# Reading a nanobody interface, edit by edit

The target was a bacterial dinitrogenase iron-molybdenum cofactor biosynthesis domain-containing protein, possibly just one domain of it, and the binder was a 120-residue nanobody. Every structure and binding outcome here was computed, and none was measured.

Target sequence: MKILITTQRDFIAQRFDLTAEVVIVTVENGEPVGKPRAIIMDRPSPEDLCNMIIEENIATVICGGIEDRHYQFLTWKKIQVIDYVIGDYESALKKAIAGKLSPGDLLPLTRSDLSL

Starting nanobody: QLQLVETGGGLVKPGGSLRLSCVVSGFTDDLYRLAWVRQAPGKELEWVSDIIVERGSKYYADSVKGRFTISTDNAKNTLYLQMSSLKPEDTAVYYCARIDFGKYYVTIYWGQGTQVTVSS

Predicted structure:
């Protein structure tokens, strides 16, 4: 199966609709296979991103905030969406492969690292 | 004007209950989470619970699962934390937080906090 993470440098992109870079990882038997693949889009386009997700046969999307119309489209296509995630994308990937990533997780910035 | 105002804190005996409220107003972003975060004396911040309001998805720290319930009343722009079976280790200042997923940044807005003290 394939996992797509919306990224900005080392972190999950804050908005699905403003994403210009994604990382795609193939997972087999609970382990990543091969190297992560980065794809850079010419410009943010949630419509093009949704089409890429379909064309790449993505099973799970990890992202930040996502508008309901895109969330509904992806879930209607039977794609798992783990949204509103904040933090390091490599840590998110590890938790997702372990079946432990939930919408709204803060990674790897422990919630104690966020000062008032 | 942007506003996060917590109420409902106080002194309560172990095993007791409290309900915290946070009035959340003036915000215009549509992609956001609401949270309760606490800080016990001499301790780091602990994210107790949060909610993705549009979807109703909820998170609870292991230390409070089964005892605390997060909820919202959108008509009143109010976030709640129902606390039950309170323990002395729940003593802390409790902050309401709003996490906006804006165009350029994730922004966290904090209330002023309300004190909860659990003591015999």
């Amino acid at each position: 199966m394939k996992i797509l993470i919306t990224t900005q440098r080392d972190f999950i992109a804050q908005r699905f609709d403003l994403t210009a870079e994604v990382v795609i990882v193939t997972v087999e038997n609970g382990e990543p296979v091969g190297k992560p693949r980065a794809i850079i889009m010419d410009r943010p386009s949630p419509e093009d991103l949704c089409n890429m997700i379909i064309e790449e046969n993505i099973a799970t999307v990890i992202c930040g905030g996502i508008e309901d119309r895109h969330y509904q489209f992806l879930t209607w296509k039977k794609i798992q969406v783990i949204d509103y995630v904040i933090g390091d994308y490599e840590s998110a990937l590890k938790k997702a492969i372990a079946g432990k990533l939930s919408p709204g997780d803060l990674l790897p910035l422990t919630r104690s690292d966020l000062s008032l | 004007q942007l506003q996060l105002v917590e109420t409902g804190g106080g002194l309560v005996k172990p095993g007791g209950s409290l309900r915290l409220s946070c009035v959340v107003s003036g915000f215009t972003d549509d992609l956001y989470r609401l949270a309760w975060v606490r800080q016990a004396p001499g301790k780091e911040l602990e994210w107790v619970s949060d909610i993705i309001v549009e979807r109703g998805s909820k998170y609870y720290a292991d230390s409070v699962k089964g005892r605390f319930t997060i909820s919202t009343d959108n008509a009143k722009n109010t976030l709640y934390l129902q606390m039950s079976s309170l323990k002395p280790e729940d003593t802390a200042v409790y902050y309401c937080a709003r996490i906006d997923f804006g165009k350029y940044y994730v922004t966290i807005y904090w209330g002023q906090g309300t004190q909860v003290t659990v003591s015999s």

Numbering runs sequentially along each chain, without an antibody scheme. All three of the nanobody's binding loops (CDRs) met a target surface made mostly of loops. In CDR1, L31 lay against target R15, G65, I66, E67 and Y84, while R33 reached target Y84 and G104. In CDR2, I52 touched target Y84, E54 sat near the similarly charged target D68, and R55 formed salt bridges with target D68 and D83. In CDR3, F101 rested on target G64, G65, Y84 and I86, and the backbones of F101 and K103 hydrogen-bonded to target R15 and Q14, respectively.

Each step edited the incumbent, meaning the best design so far. Edited positions always belong to the binder.

## Step 1: I to M at position 52

I52 rested against target Y84. With methionine in its place, the predicted interaction was essentially unaffected, and the starting design remained the incumbent. M52 met the same ring, suggesting that either aliphatic side chain could supply this contact.

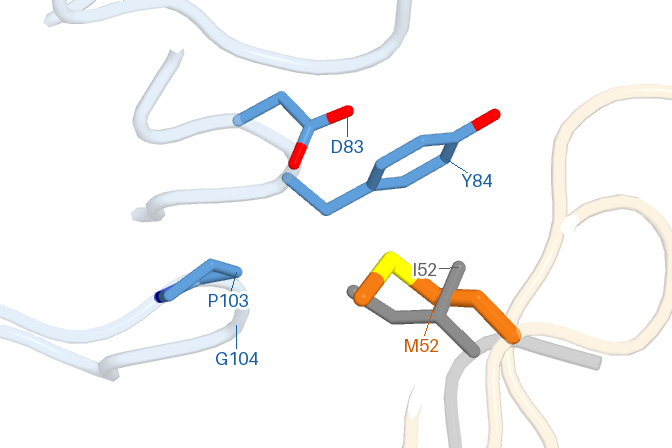
I (gray) to M (orange) at position 52, with target D83, Y84, P103 and G104 in blue. The close-ups each come from a single predicted structure, whose polar contacts are dashed; the description keeps to bonds found in a majority of the models.

## Step 2: Y to N at position 105

Y105, in CDR3, had no steady contact with the target. The model indicated that asparagine strengthened the interface, and this variant became the incumbent. N105 only grazed target Q14, while binder R55 lost its salt bridge to target D68, so the contacts did not explain the gain.

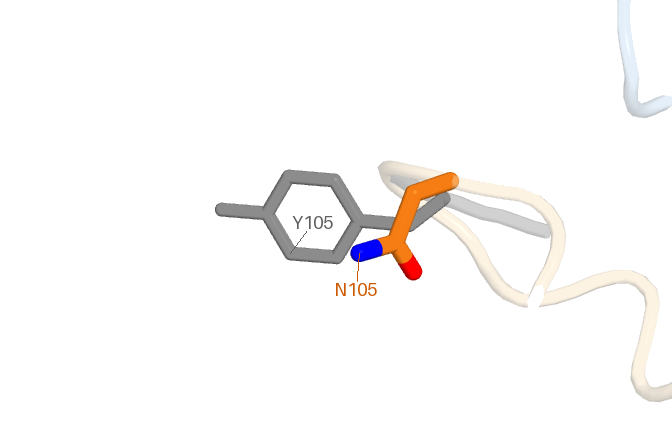
Y to N at position 105, with no target residue near enough to draw.

## Step 3: L to D at position 31 and N to G at position 105

L31 lay against target R15, G65, I66 and E67, and N105 brushed target Q14. Modeled together, the edits appeared to impair binding severely, and neither was kept. The variant could not be placed reliably on the target. Putting a charge where leucine had packed was a plausible cause, although this step could not separate the edits.

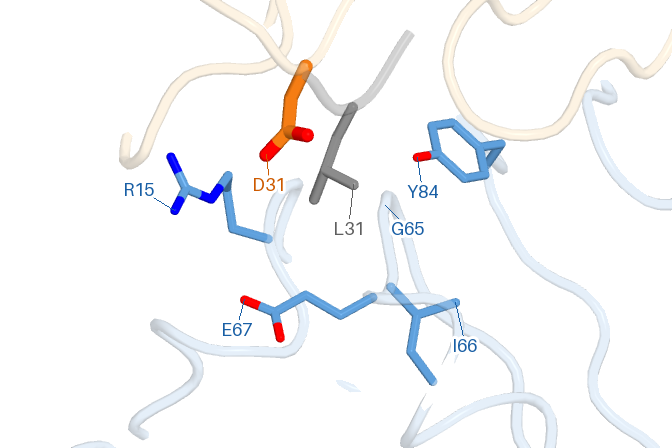
L to D at position 31, with target R15, G65, I66, E67 and Y84.

## Step 4: R to N at position 55

R55 leaned on Y71, in a target helix, and formed a salt bridge with target D83. When asparagine was tried, predicted binding dropped sharply, and the incumbent stayed. No trustworthy bound arrangement emerged. Asparagine is short and neutral, so it probably replaced neither arginine's reach to the ring nor its charge pairing.

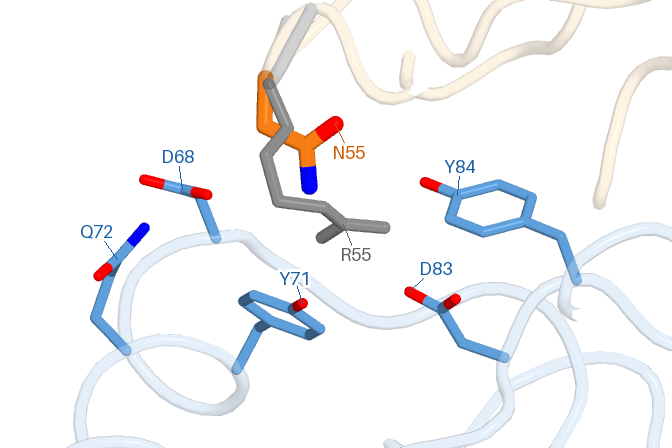
R to N at position 55, laid onto the earlier design's pose, with target D68, Y71, Q72, D83 and Y84.

## Step 5: N to D at position 105

N105 made only glancing contact with target Q14. The prediction for aspartate was little change in binding, so asparagine stayed. D105 brushed the same residue, which suggested that this peripheral position could tolerate a negative charge.

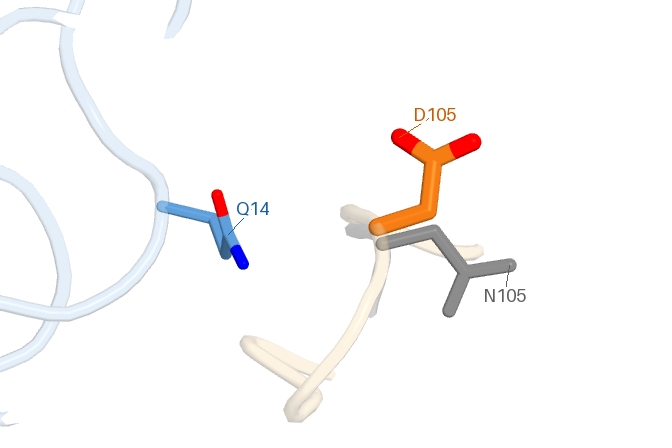
N to D at position 105, with target Q14.

## Step 6: L to W at position 31

L31 sat against target R15 and the stretch from G65 to E67. The modeled interaction suffered with tryptophan, and leucine was retained. W31 kept target R15, I66 and E67 but lost G65, and binder R33 lost its hydrogen bond to the target G104 backbone. The larger ring may have fitted poorly and shifted CDR1.

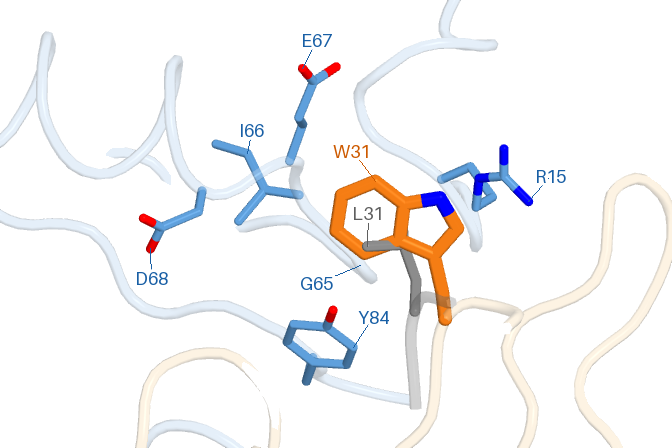
L to W at position 31, with target R15, G65, I66, E67, D68 and Y84.

## Step 7: Y to E at position 32

Y32, in CDR1, only skimmed target Y84. According to the model, glutamate weakened the interface, and the edit was dropped. E32 still skimmed that ring, and binder E54 gained a hydrogen bond to the target D68 backbone, but binder L31 lost its packing with target G65 and I66. Tyrosine may therefore have helped by positioning its neighbor.

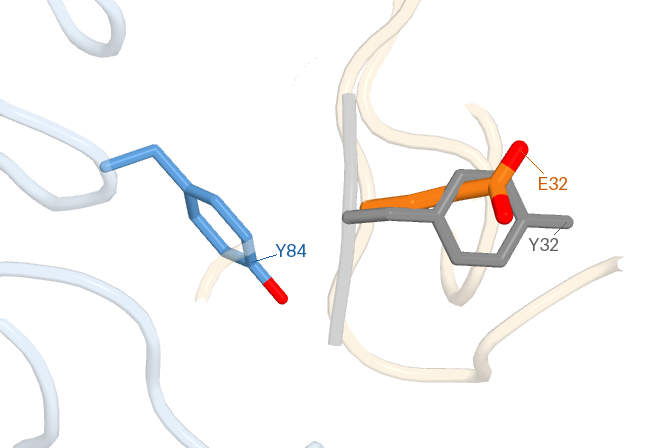
Y to E at position 32, with target Y84.

## Step 8: L to T at position 31 and Y to F at position 32

L31 contacted target R15, G65, I66 and E67, while Y32 lightly touched target Y84. In the model, the pair appeared to impair binding greatly, and the incumbent stood. The variant had no dependable placement. Smaller, more polar threonine may have filled leucine's space badly, but the loss of the tyrosine hydroxyl could also have contributed.

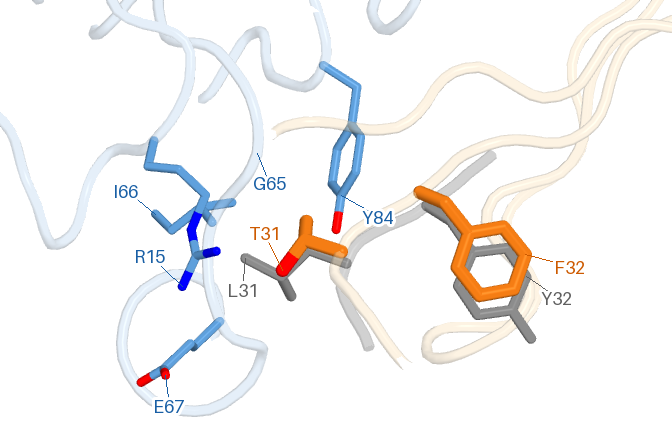
L to T at position 31 and Y to F at position 32, with target R15, G65, I66, E67 and Y84.

## Step 9: L to I at position 31

L31, nestled against target R15, G65, I66 and E67, was exchanged for its isomer. Binding fell, per the model, and leucine stayed. I31 lost target I66 and picked up target Y84, keeping the other contacts. Isoleucine is similarly hydrophobic but branches nearer the backbone, so shape probably mattered here.

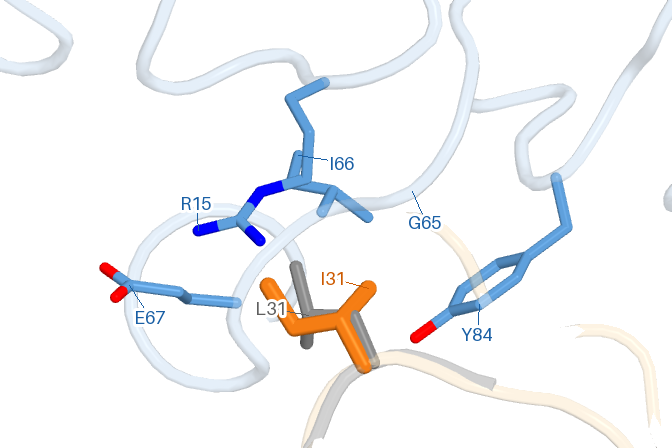
L to I at position 31, with target R15, G65, I66, E67 and Y84.

## Step 10: R to W at position 33 and R to F at position 55

R33 lay against target Y84 and G104 and hydrogen-bonded to their backbones, while R55 touched target Y71 and paired with target D83. The prediction was greatly reduced binding, and both edits were discarded. The model settled on no reliable complex. Given step 4, losing R55 could have been enough, leaving the effect of W33 unknown.

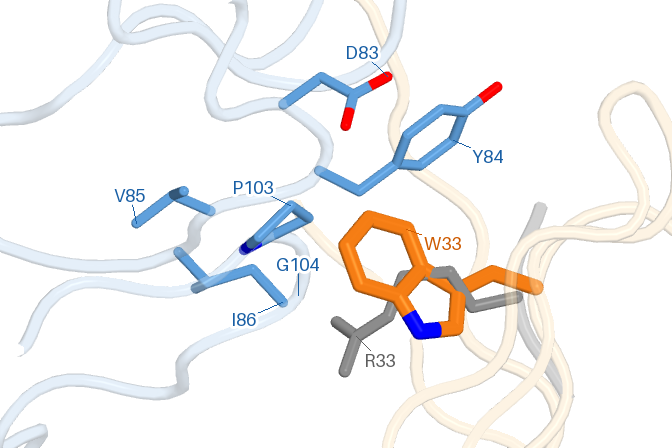
R to W at position 33, laid onto the earlier design's pose, with target D83, Y84, V85, I86, P103 and G104.

## Step 11: Y to L at position 59 and Y to S at position 104

Binder Y59, in CDR2, rested on target P103, and binder Y104, in CDR3, grazed target Q14. The computed interaction was about the same after both edits, so the incumbent was unchanged. L59 met target G104 instead, S104 still grazed target Q14, and binder V106 lost its packing with target Q14 and I86. Neither tyrosine seemed essential, although opposing effects could have canceled.

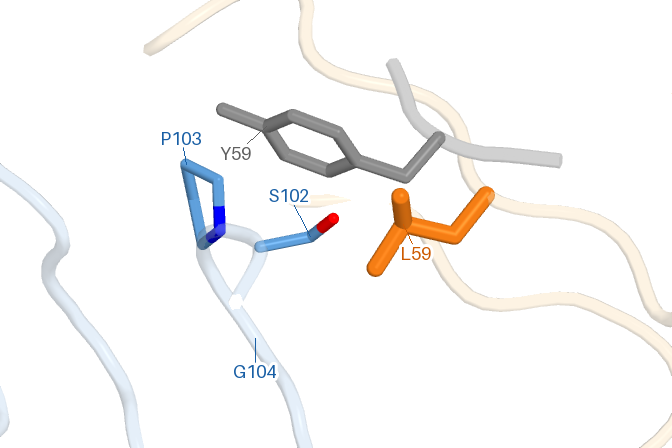
Y to L at position 59, with target S102, P103 and G104.

## Step 12: R to F at position 33

R33 engaged target Y84 and G104 through both packing and hydrogen bonds to their backbones. The model indicated that phenylalanine strengthened the interface, and F33 joined N105 in the incumbent. The ring kept both packing partners without the hydrogen bonds. An aromatic face probably suited this patch better than a charged group, which is costly to remove from water.

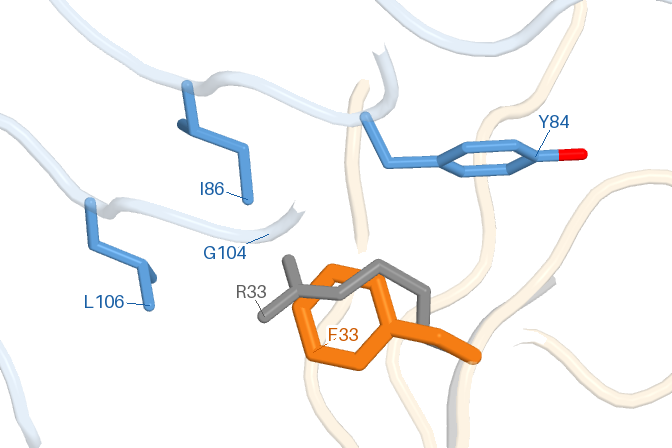
R to F at position 33, with target Y84, I86, G104 and L106.

## Step 13: L to D at position 31

L31 still lay against target R15, G65, I66 and E67. Modeled alone, aspartate appeared to impair binding severely and was not kept. D31 formed a salt bridge with target R15 and a hydrogen bond to target Y84, but leucine's packing disappeared, as did that of binder E54 against target D68. The polar bonds apparently could not repay the lost nonpolar fit, supporting the suspicion raised in step 3.

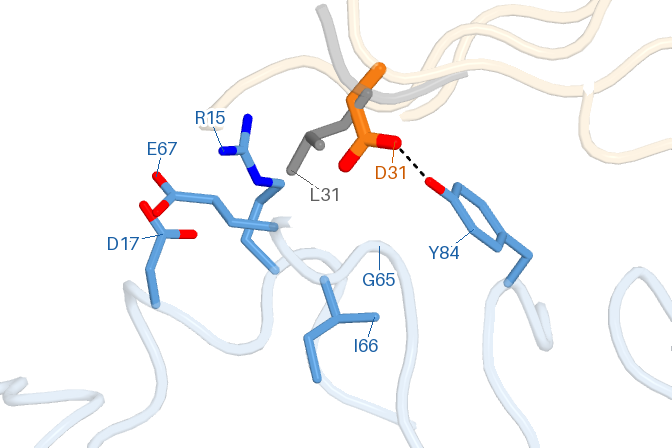
L to D at position 31, with target R15, D17, G65, I66, E67 and Y84.

## Step 14: D to W at position 50 and T to R at position 107

D50, in CDR2, brushed target P103 and G104, while T107, in CDR3, had no steady target contact. With both edits, predicted binding rose, and both entered the incumbent. W50 hydrogen-bonded to the target P103 backbone, presumably through its ring NH, whereas R107 found no lasting partner. That bond offered a possible explanation, but neither edit was tested alone.

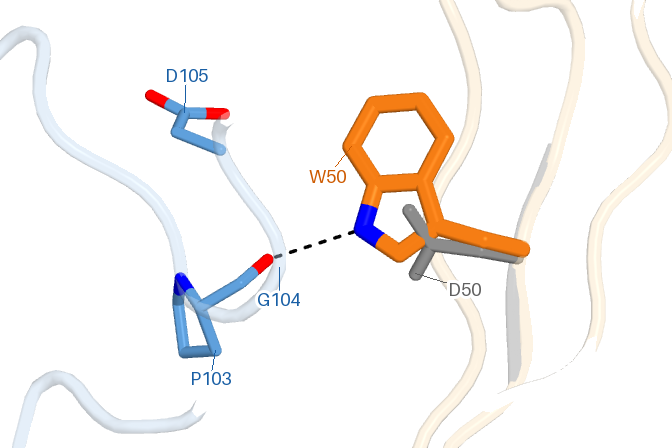
D to W at position 50, with target P103, G104 and D105.

## Step 15: F to K at position 33

F33 lay against target Y84 and G104. The predicted interaction suffered with lysine, so phenylalanine stayed. K33 hydrogen-bonded to both backbones and still leaned on target G104, but no longer on target Y84. Binder W50 gained packing with target G104, and the backbone of binder Y104 bonded to target Q14. As in step 12, aromatic packing seemed worth more here than a cation's hydrogen bonds.

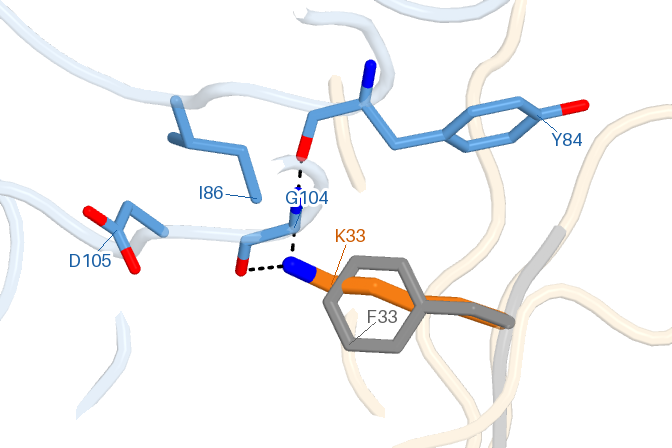
F to K at position 33, with target Y84, I86, G104 and D105.

## Step 16: I to Y at position 52

I52 touched target Y84. The model found the interface much weaker with tyrosine, and the incumbent held. Y52 kept that contact, reached target P103 and hydrogen-bonded to the target G104 backbone. However, binder E54 lost its packing with target D68, and binder K103 lost its backbone bond to target Q14. Since flexible methionine had been tolerated, the rigid ring may have pushed the binder out of position.

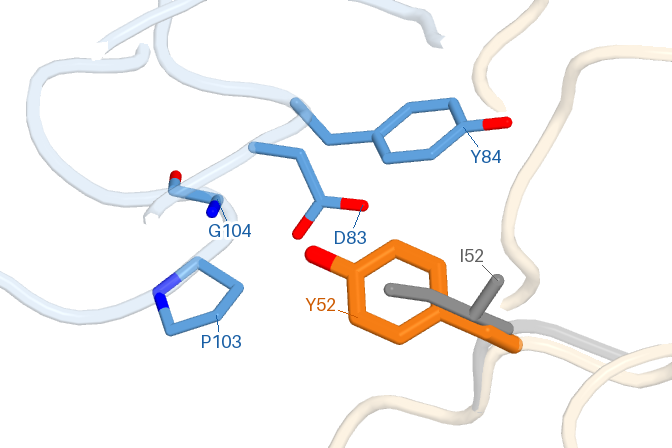
I to Y at position 52, with target D83, Y84, P103 and G104.

## Step 17: F to Y at position 101 and I to L at position 108

In CDR3, F101 sat among target G64, G65, Y84 and I86, with its backbone bonded to target R15, and I108 grazed target L114. The prediction was reduced binding, and neither edit was kept. Y101 preserved phenylalanine's contacts and added a hydrogen bond to the target Y84 backbone. L108 had no steady contact, and binder V106 gained packing with target Q14. Burying a hydroxyl might have been costly, but the contacts gave no clear explanation, and either edit could have been responsible.

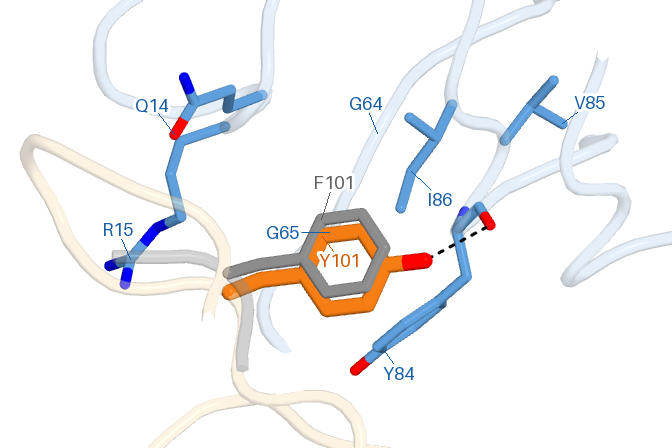
F to Y at position 101, with target Q14, R15, G64, G65, Y84, V85 and I86.

## The final design

The best design overall came from step 14 and ranked far above the start in predicted binding. It carried R to F at position 33, D to W at position 50, Y to N at position 105 and T to R at position 107.

Final nanobody: QLQLVETGGGLVKPGGSLRLSCVVSGFTDDLYFLAWVRQAPGKELEWVSWIIVERGSKYYADSVKGRFTISTDNAKNTLYLQMSSLKPEDTAVYYCARIDFGKYNVRIYWGQGTQVTVSS

Its interface was confidently predicted and extended beyond the CDRs: binder framework residue W47 met target L106, while binder L45, Y95 and W110 gathered around target L116.

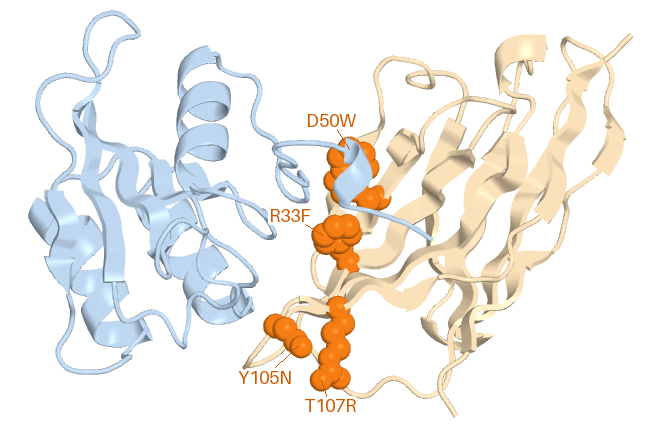
The whole final complex, with the target in pale blue, the binder in pale orange and the side chains that differ from the start as orange spheres.

## What this target wants from a binder

The predictions favored well-fitted nonpolar side chains against the target's loops. Binder position 31 did best with leucine against target R15 and G65 to E67, where even isoleucine fell short. Position 33 preferred phenylalanine to arginine or lysine beside target Y84 and G104, and position 52 accepted isoleucine or methionine against target Y84. Position 55 favored arginine, spanning target Y71 and D83.

The favored binder also kept Y32, possibly to support L31, and F101 against target G64, G65, Y84 and I86, although F101 was never edited alone. W50 and R107 were favored as a pair. Position 105 did better with a small polar side chain than with tyrosine, and positions 59 and 104 tolerated a joint change.

The predictions argued against aspartate or extra bulk at position 31, glutamate at 32, tyrosine at 52 and removing the arginine at 55. They also cautioned against trading fit for polar bonds, since several variants gained a hydrogen bond or salt bridge and still ranked lower.